The starting design is a nanobody modelled against a thioredoxin family protein from an unclassified Ruegeria.

Target: MNLLRNLIASVGVALIGSSLWAADLVMVEQPGCEWCAVWNKEIGEIYPLSAEGRFAPLKRVDLRAIPEDLDLNRKVIFTPTFLIVEDGREVGRIEGYPGEHFFWPVLEKLLIEKTDYRPPGPGSI

Starting nanobody, numbered sequentially along the chain: QVQLVESGGGLVQAGGSLRLSCAASGSSISDYFMGWYRQAPGKQRELVAAIYPDGSTIYADSVKGRFTLSRDNAKNTVYLQMNSLKPEDTAVYYCNVQATNSYWGQGTQVTVSS

Co-folded model of the target and the binder:
């Protein structure tokens, strides 16, 4: 009786503490969007290979068909708009595409501030 | 639909100042991402400065500390104050808004003589 109680307590603690948060990068887009096309050309193919893209996989939604179950802080009214989404809730956004040079630092800062994302260090692969 | 009209360009000596204006009509610009871009002869168009809907700004490294972007929502206008101008700032300057569509102004020439 007493030995089984001790074993149960040890096992339960270790397993519960290994949860990982997942985020999505939701790109709100539309047909004919010039800056969406520029993002696709400059970022689109390399995004899933990045540390940011592995942490927050890309999802694409049309401006006129944003899922109703997304909990947005405010309406999305233009494209591209990038939403950081955790558990169906917006935790941050990038409204517009400032070009490749600025997109990565802006995204990284937002992920660090709003999520559990941490950029890889030299020894942390 | 949005129309953008740039003004304030001209010829100025190195070390001088200019203020560019981008007046918008057709929609309120405070809700959108707006940027100043420039294109020198034979070069690609590059971002100079931009303002997000929340009012935060970004600047190209080559202009940081010399150029200041501001927005006047009552006049539906963005401004680019350009100080300590250099010959390498010589370009056509364009205003762009990322709204429901992308809209560009016709551009304004800035020429900085040595």
């Amino acid at each position: 009786m007493n030995l089984l109680r001790n074993l149960i307590a040890s096992v339960g603690v270790a397993l519960i503490g290994s949860s990982l948060w997942a985020a999505d990068l939701v790109m709100v887009e539309q047909p004919g969007c010039e800056w969406c096309a520029v993002w696709n050309k400059e970022i689109g193919e390399i995004y899933p290979l990045s540390a940011e893209g592995r942490f927050a996989p890309l999802k694409r939604v049309d401006l006129r068909a944003i899922p109703e179950d997304l909990d947005l802080n405010r309406k999305v009214i233009f494209t591209p708009t990038f939403l950081i989404v955790e558990d169906g809730r917006e935790v941050g956004r990038i409204e517009g595409y400032p070009g490749e040079h600025f997109f990565w630092p802006v995204l990284e800062k937002l992920l660090i501030e709003k999520t559990d994302y941490r950029p890889p260090g030299p020894g942390s692969i | 639909q949005v129309q953008l009209v740039e003004s304030g360009g001209g010829l100025v000596q190195a070390g001088g100042s200019l203020r560019l204006s981008c007046a918008a009509s057709g929609s309120s610009i405070s809700d959108y991402f707006m940027g100043w871009y420039r294109q020198a002869p034979g070069k690609q168009r590059e971002l100079v400065a931009a303002i997000y809907p929340d009012g935060s700004t970004i600047y190209a490294d080559s202009v940081k500390g010399r150029f200041t972007l501001s927005r006047d929502n009552a006049k539906n206008t963005v401004y680019l104050q350009m100080n300590s101008l250099k010959p390498e700032d010589t370009a056509v300057y364009y205003c762009n808004v990322q709204a429901t569509n992308s809209y560009w102004g016709q551009g304004t020439q800035v020429t900085v003589s040595s």

CDR1 lies on the target's I77–F78 loop, and CDR2 reaches from there to E95, P98 and the helical F102. CDR3 and framework residues Y37 and W104 gather around the target's W35. All structures and changes in binding are computed, and none has been checked by measurement. Each mutant is compared with its parent, the best design so far.

The first mutant combines S28T, F33L and P53I. S28 has no steady contact, F33 rests on the target's F78, G96 and P98, and P53 meets its F78 and E95. Predicted affinity falls sharply, and no reliable pose emerges. Losing a flat ring and a rigid proline beside F78 may spoil the fit.

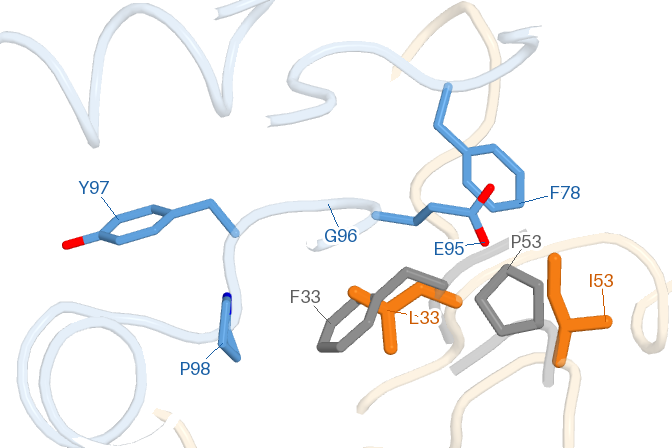
F33L and P53I by target F78, E95 and P98, with old side chains gray, new ones orange and the target blue. Only one of the repeated predictions is pictured each time, with dashes for its possible hydrogen bonds; a bond that most other predictions lack is treated as absent in the text.

Y32K, F33W and Y52K replace the rings that touch the target's I77 and F78, its F78, G96 and P98, and its E95, respectively. Predicted affinity decreases greatly, leaving no trustworthy pose. Lysine could in principle pair with E95, but flexible, charged chains probably cover this surface poorly, and tryptophan may be too large.

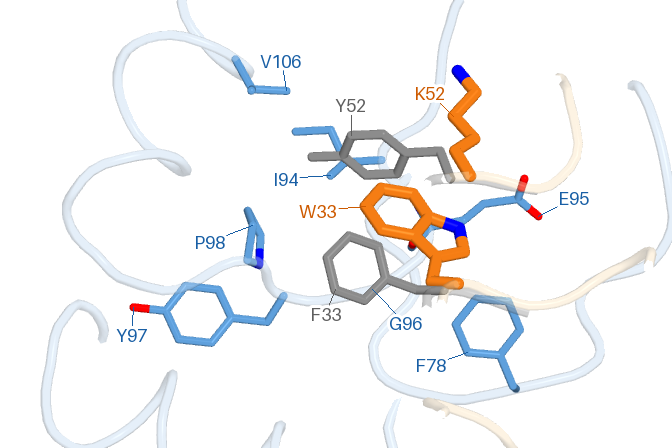
F33W and Y52K, laid onto the parent's pose, near target F78, E95 and P98.

Next come D31T and S102V. D31 lies against the target's I77, while S102 hydrogen-bonds to its E34 and W35. There is a large fall in predicted affinity, and the placement is uncertain. Valine has no hydroxyl to make serine's bonds, a plausible cause.

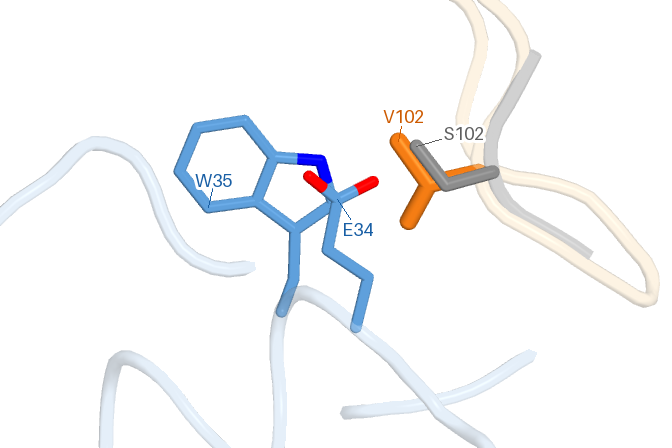
S102V, laid onto the parent's pose, beside target E34 and W35.

Y32V, Y52L and I58L put aliphatic residues where Y32 touches the target's I77 and F78, Y52 its E95, and I58 its P98 and F102. Predicted affinity falls steeply. L58 keeps its partners and adds the target's V106, and F33 gains its Y97. However, V32 holds only F78, L52 has no steady partner, D31 leaves I77, and both F33 and Q98 leave F78. The smaller side chains seem to loosen the hold on that loop.

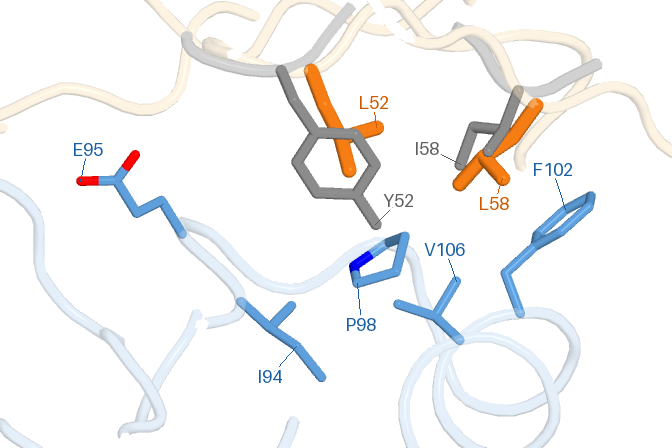
I58L and Y52L near target E95, P98, F102 and V106.

Y59Q accompanies Q98Y. Y59 only grazes the target's F102, whereas Q98 sits among its W35, F78 and G96 and hydrogen-bonds to the backbone of its Y97. Predicted affinity decreases sharply, with no dependable pose. Q98Y is the likelier cause, since a bulky ring would struggle to reproduce that enclosed amide's bond.

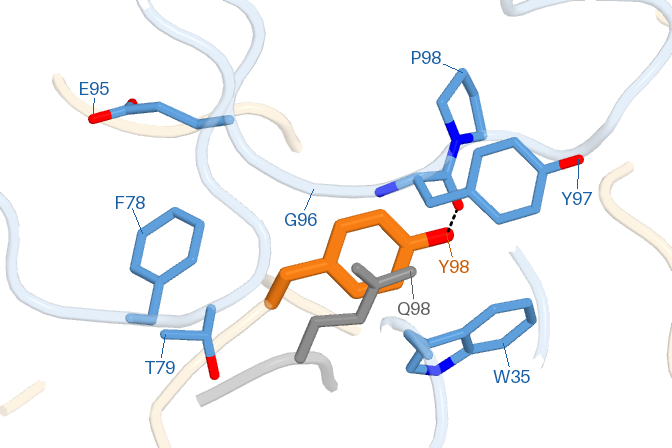
Q98Y among target W35, F78, G96 and Y97.

T100D and N101S alter CDR3, where T100 bonds through its backbone to the target's Q30 and N101 has no steady contact. Predicted affinity rises, and this mutant becomes the parent. D100 keeps the backbone bond and S101 remains free, so the contacts do not explain the gain. Aspartate and serine both suit turns and may help shape the loop.

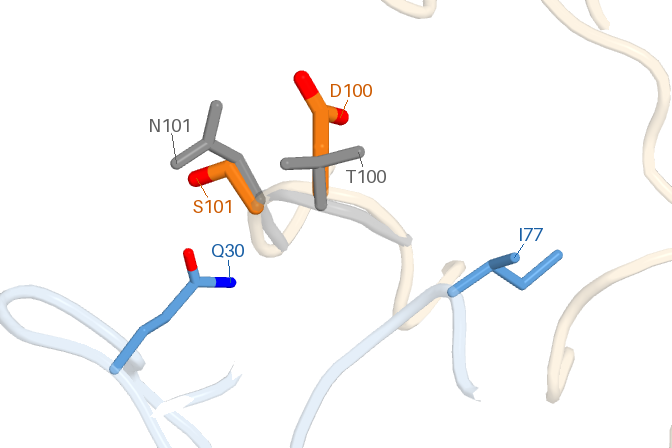
T100D and N101S with target Q30 and I77.

D31Y, Y32F and Y52F follow. D31 touches the target's I77, Y32 its I77 and F78, and Y52 its E95. Predicted affinity increases, and the three swaps are carried forward in the new parent. Y31 and F32 keep the same partners, while F52 now rests on the target's P98. Trading a charge for a ring and shedding hydroxyls probably suits these nonpolar surfaces, though no swap can be credited alone.

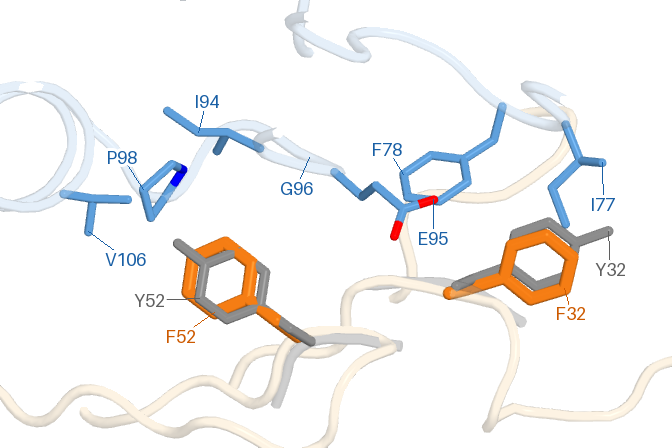
Y52F and Y32F with target I77, F78, E95 and P98.

I29L, S56T and T57I change residues that make no steady contact with the target. Predicted affinity is essentially unchanged, so the parent stays. The replacements find no partners either, and I58 slips off the target's P98. These peripheral positions appear to tolerate modest changes.

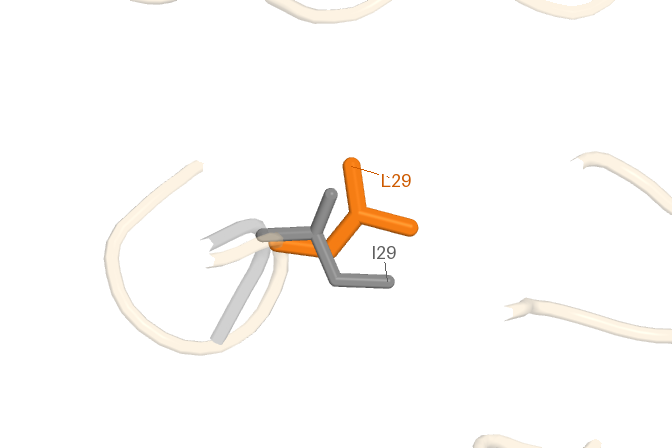
I29L, with no target residue near enough to be drawn.

Another mutant carries Y31H, I58R and S102G. In the parent, Y31 covers the target's I77, I58 its P98 and F102, and S102 bonds to its E34 and W35. Predicted affinity falls a long way, and the pose is unresolved. Arginine brings charge to a hydrophobic patch and glycine removes the bonding hydroxyl, either of which could be costly.

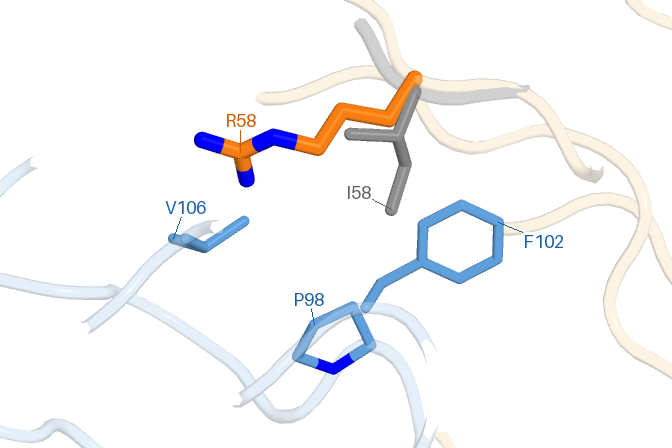
I58R, laid onto the parent's pose, by target P98, F102 and V106.

Y31P, F52L and N96V replace the rings on the target's I77 and P98, along with an asparagine that hydrogen-bonds to its W35. A large decrease in predicted affinity follows, without a credible pose. Proline may distort CDR1, leucine lacks a flat face, and valine's side chain cannot hydrogen-bond.

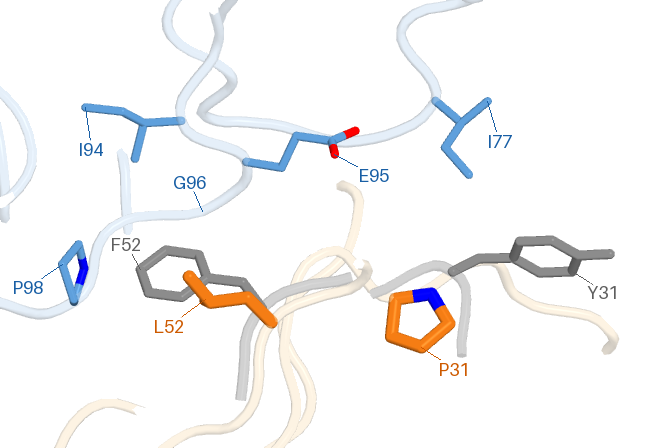
F52L and Y31P, laid onto the parent's pose, near target I77, E95 and P98.

F52I is paired with S102A, changing the ring on the target's P98 and the serine bonded to its E34 and W35. Predicted affinity decreases steeply, and the binder has no settled placement. Even alanine, close to serine in size, gives up the hydroxyl, although the lost ring may matter as much.

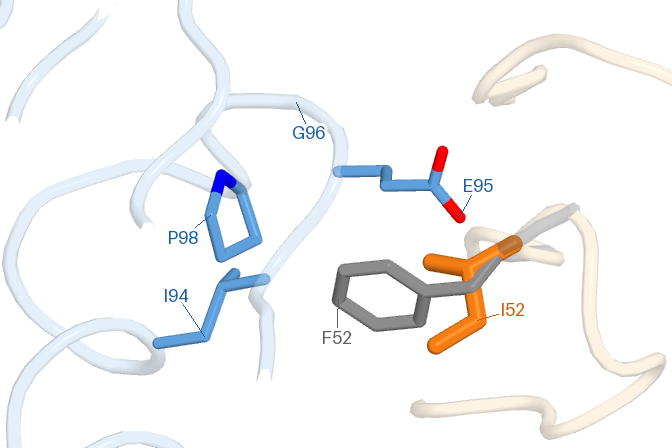
F52I, laid onto the parent's pose, by target E95, G96 and P98.

F52I appears again with Y59L, so the ring on the target's P98 changes together with one that skims its F102. Predicted affinity falls heavily. The pose shifts, with I52 just brushing the target's E95 and L59 still skimming its F102. Since S102 is intact here, the result strengthens the inference that position 52 needs an aromatic ring.

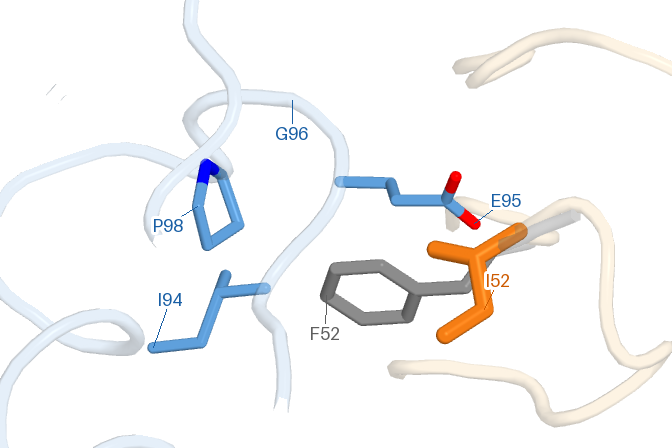
F52I near target I94, E95, G96 and P98.

Y31V, N96H and A99G act on Y31, against the target's I77; N96, bonded to its W35; and A99, lightly touching its F78 and T79. The decrease in predicted affinity is large. The binder adopts a different pose, in which V31 and G99 have no steady contacts and H96 only grazes the target's E95. Histidine may not fit asparagine's place, and glycine may loosen CDR3.

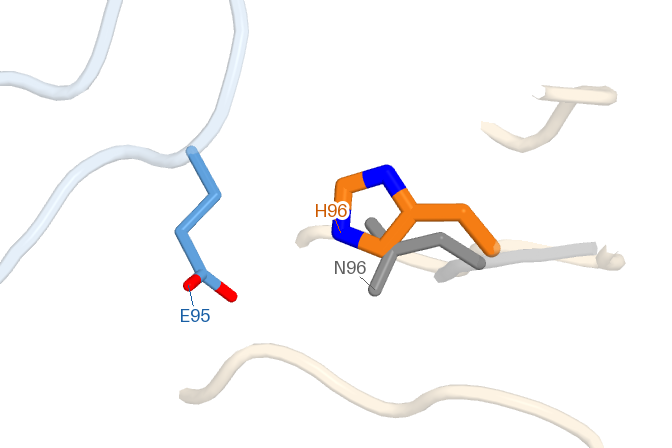
N96H near target E95, with the old binder laid onto the new pose.

F33Y, Y59L and Q98R come together. F33 lies on the target's F78, G96 and P98, Y59 is at the edge of its F102, and Q98 bonds to the backbone of its Y97. Predicted affinity falls sharply, and no convincing pose is found. An added hydroxyl and a long, charged arginine may both crowd the middle of the interface.

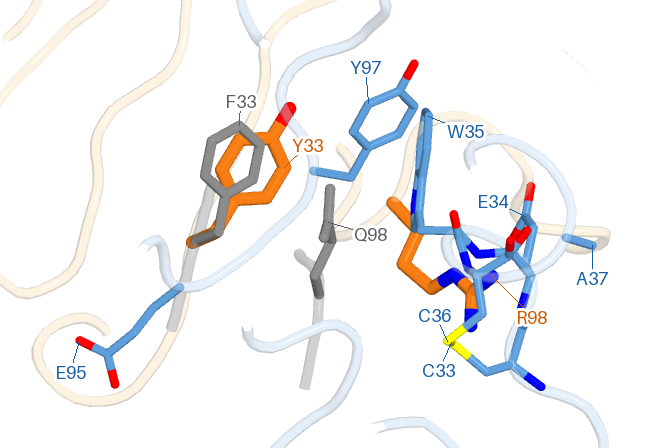
Q98R and F33Y, laid onto the parent's pose, with target E34, W35, E95 and Y97.

P53N and Q98N change the proline against the target's F78 and E95 and the glutamine that reaches the backbone of its Y97. Predicted affinity decreases greatly, with the pose left in doubt. Asparagine keeps glutamine's amide but may be too short for that bond, and at position 53 it gives up proline's rigidity.

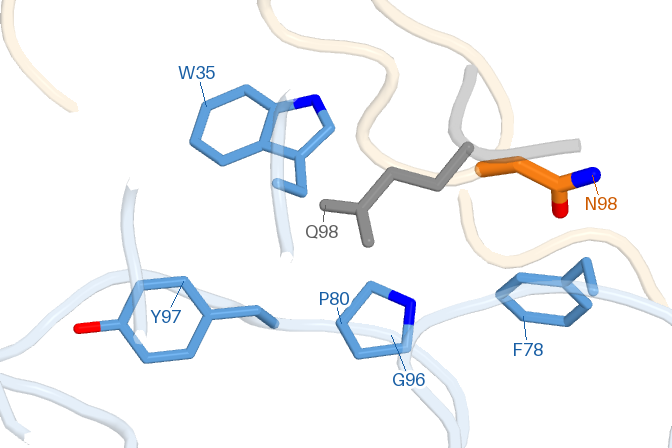
Q98N, laid onto the parent's pose, among target W35, F78, G96 and Y97.

F33Y, I58W and A99L enlarge F33, on the target's F78, G96 and P98; I58, on its P98 and F102; and A99, close to its F78 and T79. Predicted affinity falls far below the parent's, and no reliable pose is obtained. There may simply be too little room for the extra bulk.

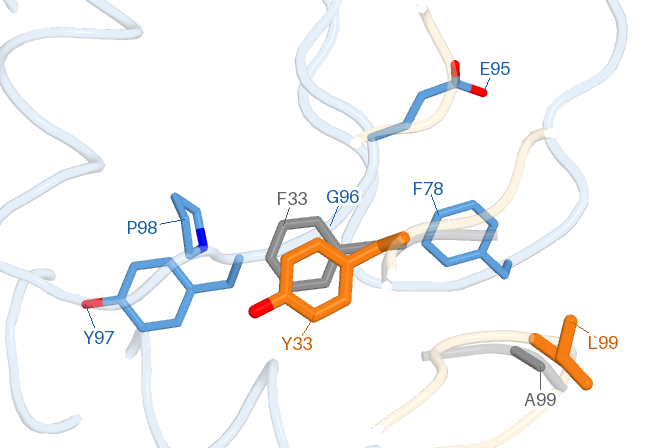
F33Y and A99L, laid onto the parent's pose, near target F78, G96 and P98.

The best design overall carries D31Y, Y32F, Y52F, T100D and N101S. Its interface is modelled with confidence, and its predicted affinity is far above that of the start.

Final nanobody: QVQLVESGGGLVQAGGSLRLSCAASGSSISYFFMGWYRQAPGKQRELVAAIFPDGSTIYADSVKGRFTLSRDNAKNTVYLQMNSLKPEDTAVYYCNVQADSSYWGQGTQVTVSS

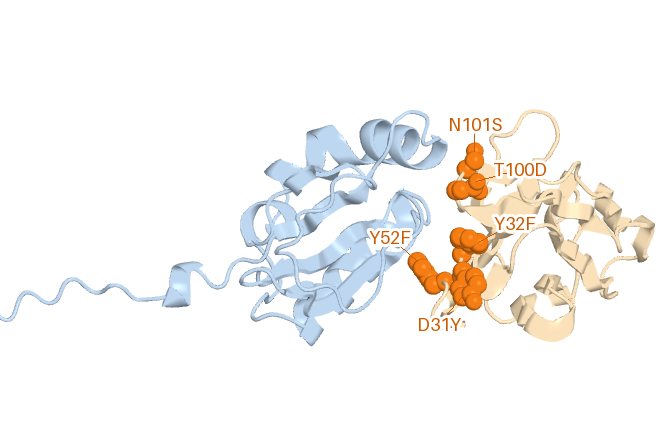
The final complex, with the target pale blue, the binder pale orange and side chains that differ from the start as orange spheres.

Because swaps always come in groups, each position's preference is an inference. On the target's nonpolar stretch from I77 and F78 to P98 and F102, the predictions favor aromatic rings at binder positions 31, 32, 33 and 52, specifically phenylalanine at the last three. P53, I58 and framework L47 complete that surface. Around the target's E34, W35 and Y97 backbone, they favor small or slender hydrogen-bonding side chains in the binder's N96, Q98 and S102, with Y37 and W104 flanking W35. They also favor D100 and S101 as a pair, while binder positions 29, 56 and 57 have some latitude. They disfavor replacing the interface rings with aliphatic residues, placing positive charge on the nonpolar patches, adding bulk at binder position 33, and altering the side chains that make the central hydrogen bonds.